# Notebook: a nanobody against Cupin

The target is Cupin; the sequence shown may be one domain of it.

Target sequence: MDFPFLEEKVGNRLFLREFRENVDSDELIWHQDREDRIVTVVEANGWKLQMDNELPVLLKEGSVYSIPAYVYHRVIKGFGRLLVQVEKKT

Starting nanobody, the first parent: QVKLEESGGGSVQAGGSLRLSCAASGHIRNTNTIGWFRQVPGKEREGVARILLALRVTWYADSVRDRFTISQDNAKNTVYLQMNSLKLEDTAIYYCTLSKSYFATDPDDIDVWGQGTQVTVSS

Computed backbone of the complex, before any changes:
């Protein structure tokens, strides 16, 4: 099953992830991860992050967001691509 | 309009070194990826190295890892490919490339190509 993003490991526990501008919003599903993650936004225009039971927040270029393990979350499509660096913590 | 101009190619004996330069003119964004492809006659162009400017994240093909180094000089709008320990199989035309996506590894997805520079490695 193809993910709605492309991803490459670029360092120890560091990954570069791209959601293409033409991604189908229906593929941007609620999910949880088994590891804490630190997400640094490299490029975003109107993309949002929504944590379980919270309102969506706008992803700002250069800003850092923490996503705790086992908390459901999703991204909400904006304009252009979403380019992030993801650090997966133990 | 972005234009890429390669230099530094030439002939060298196996085991030697060359440094390729790619001078970019026009508007380049930090979210762009600049890289190098090479082509042996009769074969498809293949990715050699690339750098995502914003994070200085680099990638190398397995065949060149630990021998080639891609780097950037922001002040000169120039990207370099240092090629050490050159082998006969490194003989190719080397193209500087620019893409909007770090993941554009297929030649058809590259946004800008340089004219190419010949690298010839002899025994």
């Amino acid at each position: 099953m193809d993910f709605p993003f492309l991803e490459e490991k670029v360092g120890n526990r560091l990954f570069l992830r791209e959601f293409r501008e033409n991604v189908d919003s229906d593929e941007l599903i609620w999910h949880q991860d088994r590891e804490d993650r630190i997400v640094t936004v490299v490029e975003a225009n109107g993309w949002k992050l929504q944590m379980d039971n919270e309102l969506p927040v706008l992803l700002k270029e250069g800003s850092v967001y923490s996503i705790p393990a086992y908390v459901y979350h999703r991204v909400i499509k904006g304009f252009g691509r979403l380019l992030v660096q993801v650090e997966k913590k133990t | 309009q972005v234009k890429l101009e390669e230099s530094g190619g030439g002939s060298v004996q196996a085991g030697g070194s060359l440094r390729l330069s790619c001078a970019a003119s026009g508007h380049i964004r930090n979210t762009n990826t600049i890289g190098w492809f090479r082509q042996v006659p009769g074969k498809e162009r293949e990715g050699v190295a690339r750098i995502l400017l914003a994070l200085r994240v680099t990638w190398y093909a397995d065949s060149v890892r630990d021998r080639f180094t891609i780097s950037q000089d922001n002040a000169k709008n120039t990207v370099y490919l240092q090629m050490n320990s050159l082998k006969l199989e490194d003989t190719a035309i080397y193209y500087c490339t620019l893409s909007k996506s770090y993941f554009a590894t297929d030649p058809d997805d590259i946004d800008v190509w340089g004219q190419g520079t010949q690298v010839t490695v002899s025994s």

Everything below, structures and binding effects alike, is computed: the complexes are predicted, then judged at the interface, and nothing has been measured. Residues are numbered sequentially along each chain.

## CDR3 and CDR2

Introduce F103→N in CDR3 and what you get is a large decline in predicted binding. The parent stays. In the parent, F103 packs against target L6, E7, E8, L16 and E18. The model gives no reliable placement for N103. A likely reason is that small, polar asparagine cannot replace the broad contact of an aromatic ring.

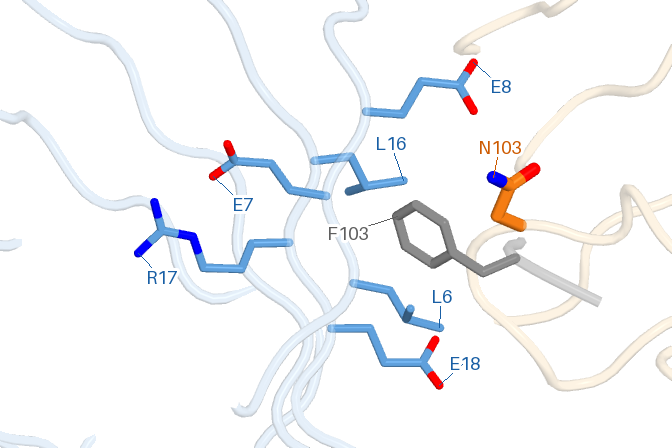
Close-up of F103→N, with the old side chain gray, the new one orange and target residues such as L6, E8 and L16 blue; the variant is laid onto the earlier design's pose. Only one of the repeated predictions is pictured each time, with dashes for its possible hydrogen bonds; a bond that most other predictions lack is treated as absent in the text.

The next variant carries two CDR2 edits, A54→F and W59→K. In this model, they appear to leave the binder worse at binding the target, and the parent is kept. A54 only grazes target V42, and W59 only grazes target E8. Neither new side chain is placed reliably. Both edits change side-chain size, and W59→K also gives up an aromatic ring, but the contacts do not show which edit does the harm.

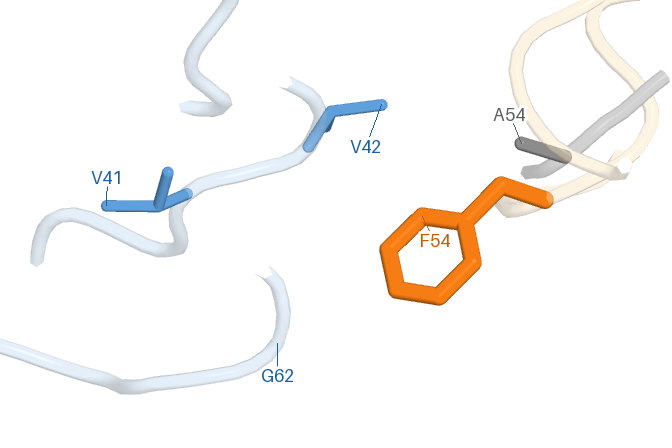
Close-up of A54→F, with target residues V41, V42 and G62 drawn.

Now R56→G in CDR2 comes together with K100→Y in CDR3. Against the running best, the pair likely loses on binding, by a wide margin, so the parent is unchanged. R56 has no steady contact with the target, while the backbone of K100 hydrogen-bonds to target R81. Neither replacement has a dependable pose. The edits give up two positive charges, which may matter against a target surface with several glutamates, but their effects cannot be separated here.

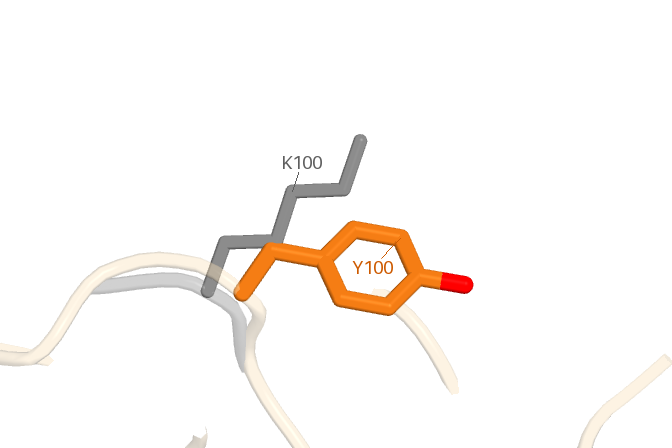
Close-up of K100→Y laid onto the earlier design's pose, where no target residue is close enough to be drawn.

Introduce L55→F in CDR2 with F103→I in CDR3 and what you get is a large decline in predicted binding. The parent stays. L55 packs on target V42 and Q85, and F103 covers L6, E7, E8, L16 and E18. The model cannot settle either new side chain. Both edits keep a hydrophobic residue, so hydrophobicity alone seems not to be enough; size and shape probably count too. Which edit costs more is unknown.

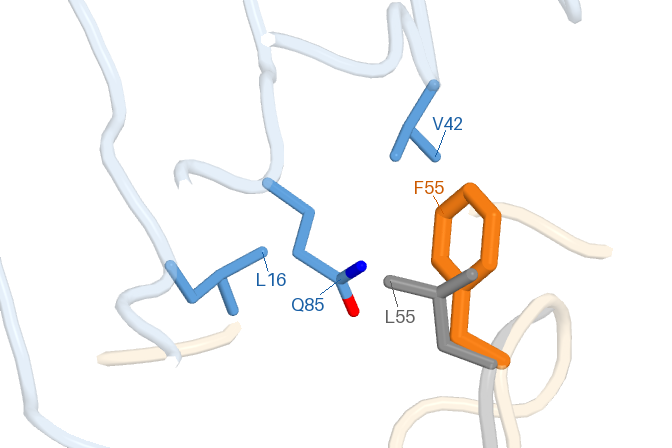
Close-up of L55→F laid onto the earlier design's pose, with target residues L16, V42 and Q85 drawn.

Two CDR3 edits follow, K100→R and P107→A. In this model, they appear to leave the binder worse at binding the target. The parent carries on. K100 offers a backbone hydrogen bond to target R81, and P107 has no steady target contact. Neither new residue is placed with any certainty. Arginine keeps lysine's positive charge, so loss of charge is not the explanation, and the contacts do not supply another.

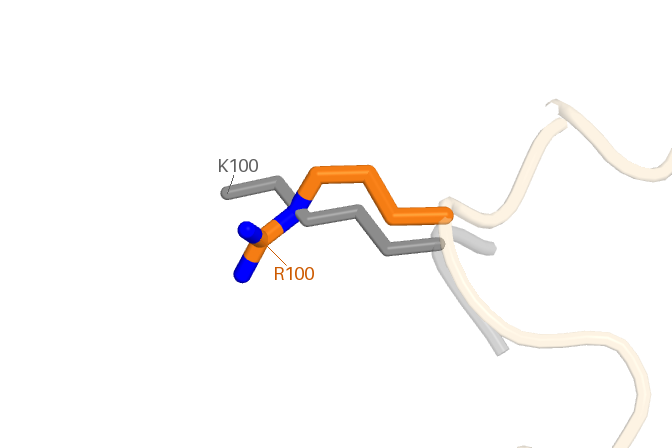
Close-up of K100→R, where no target residue is close enough to be drawn.

## CDR1 and CDR3

This variant joins T31→R in CDR1 to Y102→H in CDR3. Against the running best, it likely loses on binding, and heavily; the parent is retained. T31 packs on and hydrogen-bonds to target E43, and its backbone hydrogen-bonds to target R81. Y102 hydrogen-bonds to target E8 and packs on E8 and L16. No trustworthy pose emerges for either replacement. Both edits alter residues that were already making contacts, and the loss cannot be divided between them.

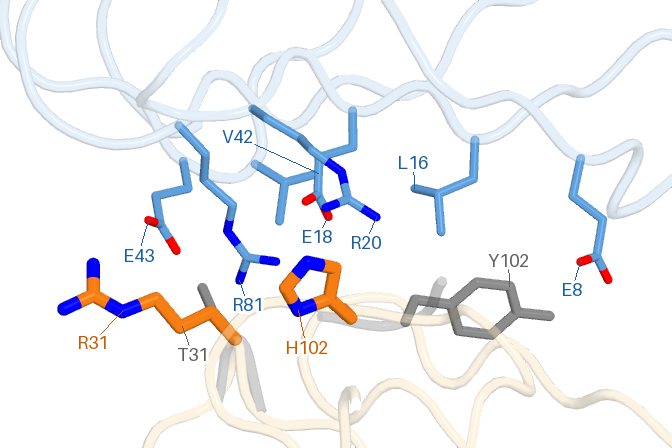
Close-up of T31→R and Y102→H laid onto the earlier design's pose, with target residues including E8, L16, E43 and R81 drawn.

Introduce S101→Y in CDR3 and what you get is an improvement in predicted binding. This variant becomes the parent. S101 made one hydrogen bond to target E18; Y101 instead packs on target E18, R20 and R81. Nearby, K100 gains a salt bridge with target E21, and the backbones of Y102 and F103 gain hydrogen bonds to E18. Some packing is lost: L55 on V42, and F103 on L16. The larger aromatic side chain probably helps by covering more of this charged patch.

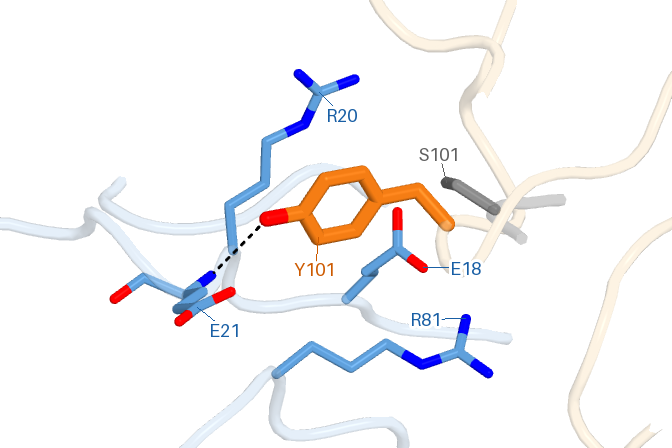
Close-up of S101→Y, with target residues E18, R20, E21 and R81 drawn.

With Y101 in place, N32→R is tried in CDR1. In this model, it appears to leave the binder worse at binding the target, so the parent holds. N32 had no steady contact. R32 forms a salt bridge with target E43 but also lies against target R81, another positive charge. N30 gains a hydrogen bond to R81, and Y102 gains contacts with E18 and E43. Meanwhile R29 loses its salt bridge with target E61, and T31 loses its hydrogen bond to and packing on E43. The new charge pair may simply not repay the contacts it displaces.

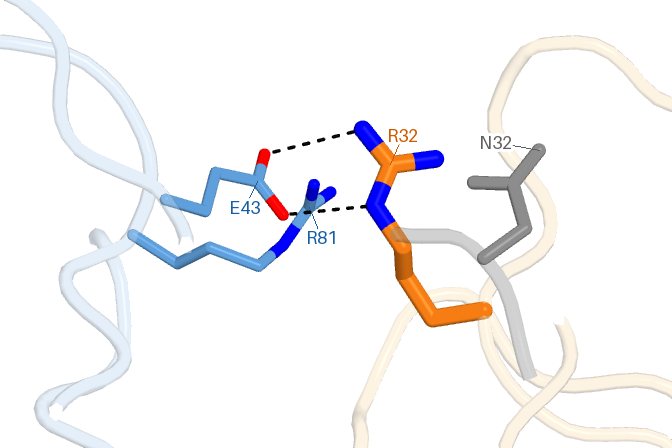
Close-up of N32→R, with target residues E43 and R81 drawn.

Position 103 returns with F103→K. Against the running best, this edit likely loses on binding, and the parent remains. F103 packs on target L6, E7, E8 and E18. K103 packs only on L6, though its side chain hydrogen-bonds to the backbone of E7. The backbone hydrogen bonds from position 103 to E18 and R20 survive. W59 gains a hydrogen bond to E8, while Y101 loses its packing on R81. Lysine's charge might seem suited to the nearby glutamates, yet no salt bridge appears, and the lost aromatic packing is the likelier cause.

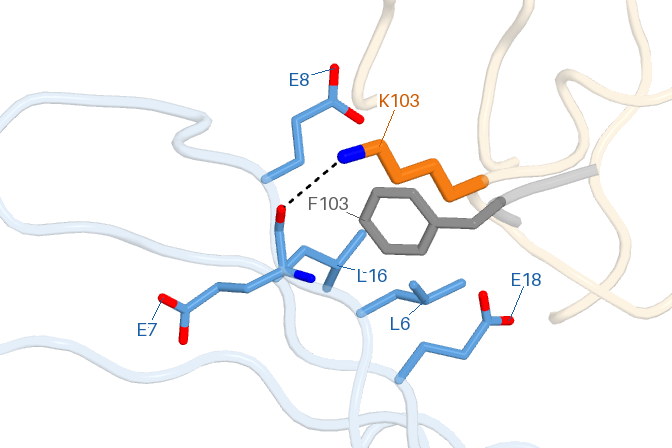
Close-up of F103→K, with target residues L6, E7, E8, L16 and E18 drawn.

Introduce Y102→R, also in CDR3, and what you get is a large decline in predicted binding. The parent stays. Y102 hydrogen-bonds to target E8, packs on E8 and L16, and makes a backbone hydrogen bond to E18. R102 has no dependable placement. A positive charge near E8 could look attractive, but it apparently does not make up for the tyrosine, which combines an aromatic ring with a polar group.

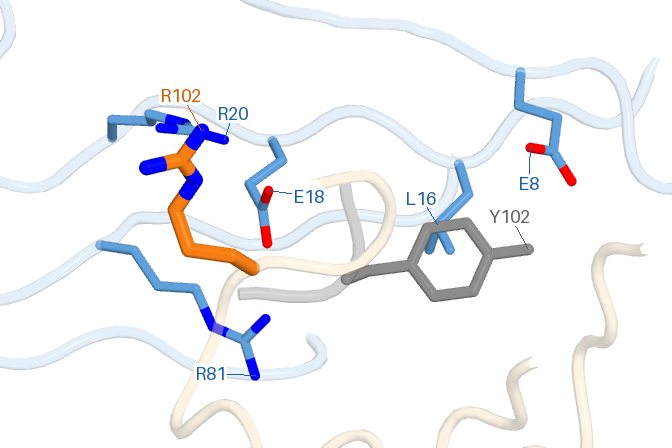
Close-up of Y102→R laid onto the earlier design's pose, with target residues including E8, L16, E18 and R81 drawn.

Back in CDR1, N30→S is combined with N32→R. In this model, the pair appears to leave the binder better at binding the target, and it becomes the parent. Position 30 has no steady contact before or after. R32 again pairs with target E43 while sitting near the like charge of R81. Since N32→R alone was predicted to be worse, the gain depends on having N30→S present. Whether serine helps by itself or only beside R32 is untested, and its contacts do not explain the effect.

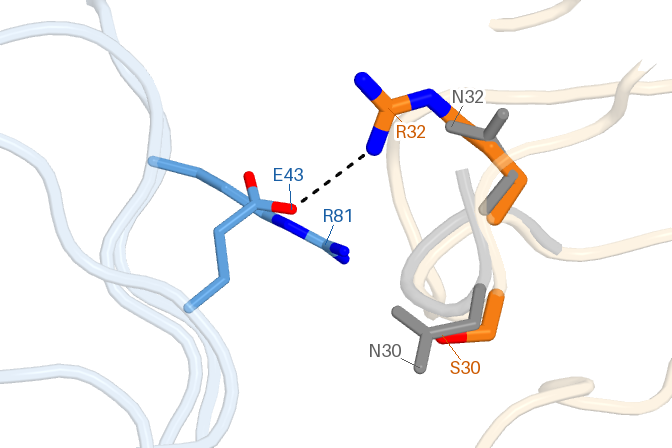
Close-up of N30→S and N32→R, with target residues E43 and R81 drawn.

## CDR2, CDR1 and CDR3

L55→D puts an acid in CDR2. Against the running best, this edit likely loses on binding, by a wide margin; the parent is kept. L55 now touches target L16, V42 and Q85 only lightly. D55 keeps just a light touch on Q85. A negative charge is probably a poor replacement for leucine beside the hydrophobic L16 and V42.

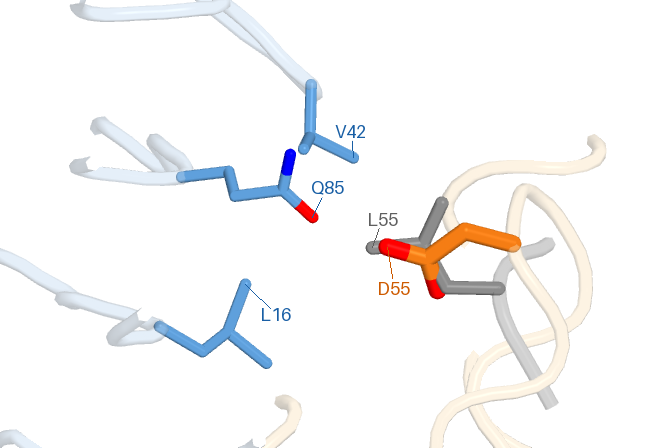
Close-up of L55→D, with target residues L16, V42 and Q85 drawn.

Introduce K100→Y in CDR3, this time alone, and what you get is a large decline in predicted binding. The parent stays. K100 now holds a salt bridge with target E21 as well as its backbone hydrogen bond to target R81. Y100 is not placed reliably. Tyrosine has no positive charge with which to keep the E21 pairing, a plausible source of the loss.

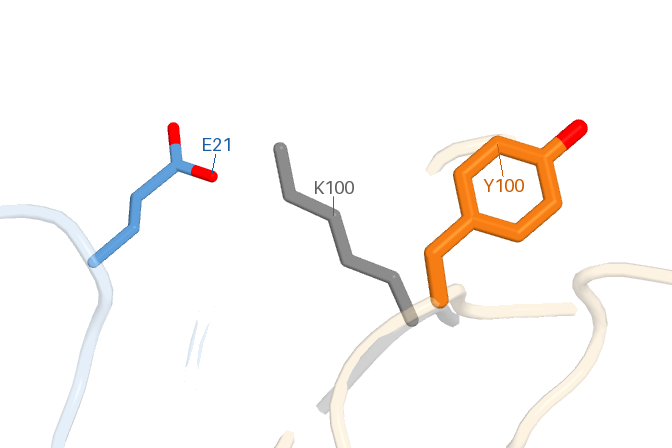
Close-up of K100→Y laid onto the earlier design's pose, with target residue E21 drawn.

R29→N in CDR1 is paired with K100→H in CDR3. In this model, the two edits appear to leave the binder worse at binding the target, and the parent carries on. R29 forms salt bridges with target E43 and E61; N29 has no steady contact. H100 keeps the backbone hydrogen bond to R81 but not the salt bridge with E21. Losing charge pairs at both ends is a reasonable explanation, though each edit's share is unknown.

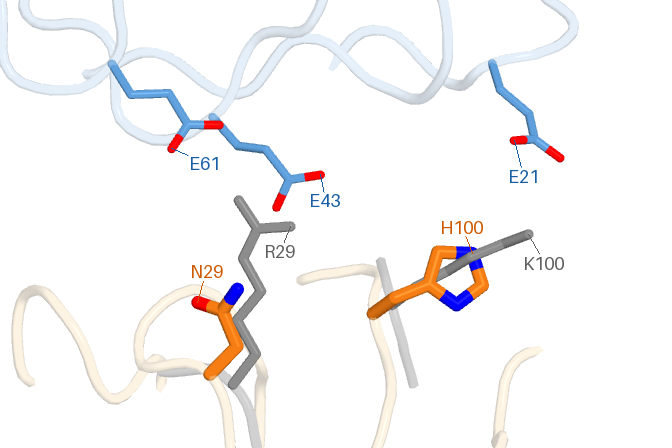
Close-up of R29→N and K100→H, with target residues E21, E43 and E61 drawn.

L55→R tests the opposite charge in CDR2. Against the running best, it likely loses on binding, again heavily, so the parent is unchanged. The leucine's light contacts with target L16, V42 and Q85 give way to a side chain the model cannot place with confidence. As with aspartate, a charged group probably sits badly beside this partly hydrophobic patch.

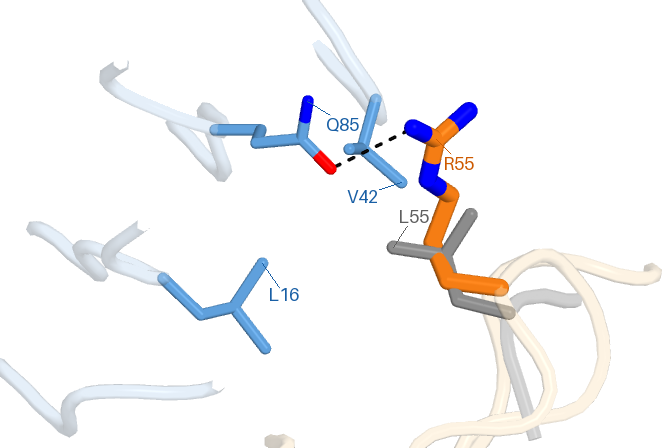
Close-up of L55→R, with target residues L16, V42 and Q85 drawn.

Introduce Y102→N and what you get is a large decline in predicted binding. The parent stays. Y102 still hydrogen-bonds to target E8, packs on E8 and L16, and reaches E18 through its backbone. N102 has no dependable pose. Asparagine is polar but lacks the aromatic ring, so polarity alone seems insufficient here.

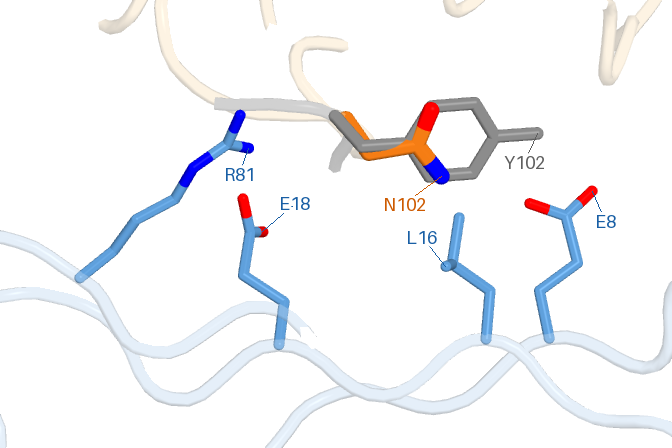
Close-up of Y102→N, with target residues E8, L16, E18 and R81 drawn.

## CDR3 beside R81

K100→Y comes back, now with D106→S, also in CDR3. Against the running best, the pair likely wins on binding and becomes the parent. Y100 loses the lysine's salt bridge with target E21. It keeps the backbone hydrogen bond to target R81, adds a side-chain hydrogen bond to R81's backbone, and packs on R81. Y101 gains a hydrogen bond to the backbone of E21. Position 106 has no steady contact in either design. K100→Y alone was predicted to be far worse, so D106→S matters to this result, but the contacts do not show how.

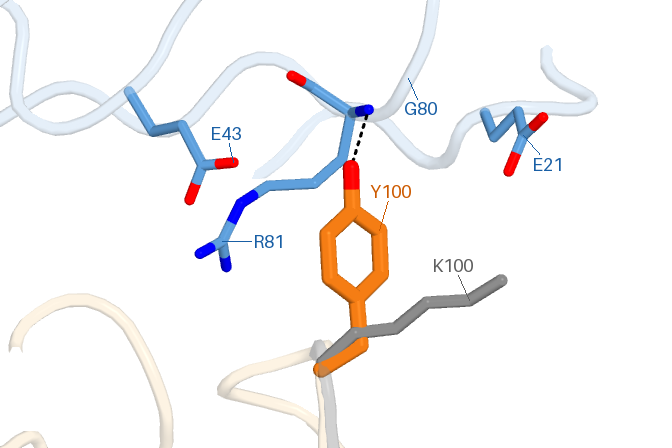
Close-up of K100→Y, with target residues E21, E43, G80 and R81 drawn.

R29→Y in CDR1 joins Y100→F in CDR3. In this model, they appear to leave the binder much worse at binding the target, and the parent stands. Y29 loses R29's salt bridge with target E61. F100 keeps its packing and backbone hydrogen bond to R81 but loses the side-chain hydrogen bond to R81's backbone. Phenylalanine lacks tyrosine's hydroxyl, and tyrosine lacks arginine's charge; either change could contribute.

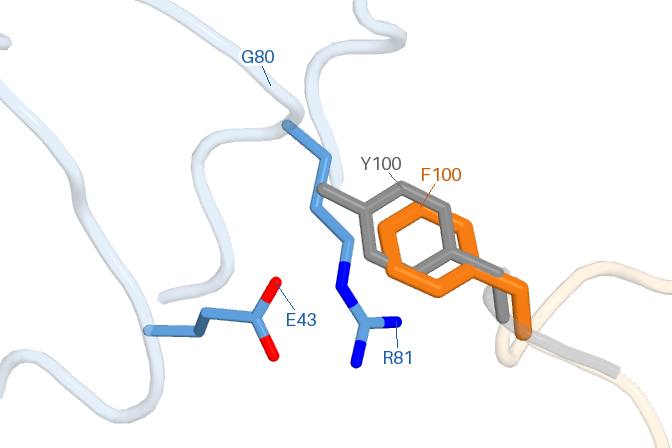
Close-up of Y100→F, with target residues E43, G80 and R81 drawn.

The overall best is therefore the variant with N30→S, N32→R, K100→Y, S101→Y and D106→S. It is predicted to bind far better than the starting design.

Final nanobody: QVKLEESGGGSVQAGGSLRLSCAASGHIRSTRTIGWFRQVPGKEREGVARILLALRVTWYADSVRDRFTISQDNAKNTVYLQMNSLKLEDTAIYYCTLSYYYFATSPDDIDVWGQGTQVTVSS

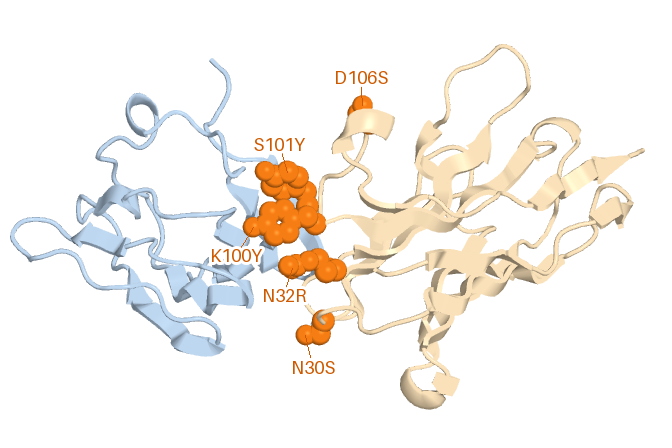
The whole final complex, with the target pale blue, the binder pale orange, and the side chains that differ from the start shown as orange spheres.

## What this target wants from a binder

The predictions favor a CDR3 rich in aromatic residues. At 103, phenylalanine covers target L6, E7, E8 and E18; asparagine and lysine each fail alone, and isoleucine fails alongside another edit. At 102, tyrosine serves E8 and L16; arginine and asparagine fail alone, and histidine fails in a pair. At 101, tyrosine is favored over serine, packing on E18, R20 and R81.

Position 100 depends on its surroundings. Tyrosine is favored there only together with D106→S, and is predicted to be poor without it.

In CDR2, the predictions favor leucine at 55 and advise against either charge. Phenylalanine there was tried only alongside F103→I, so it remains an open question. R50 pairs with E8 in the final model, but it was never varied.

In CDR1, positive charge suits the target's glutamates: R29 faces E61, and R32 faces E43. The support is qualified, since R29 was replaced only in paired edits and R32 helps only with S30. The broader caution is that an opposite charge nearby does not guarantee a gain, especially where it replaces an aromatic side chain or disturbs neighboring contacts.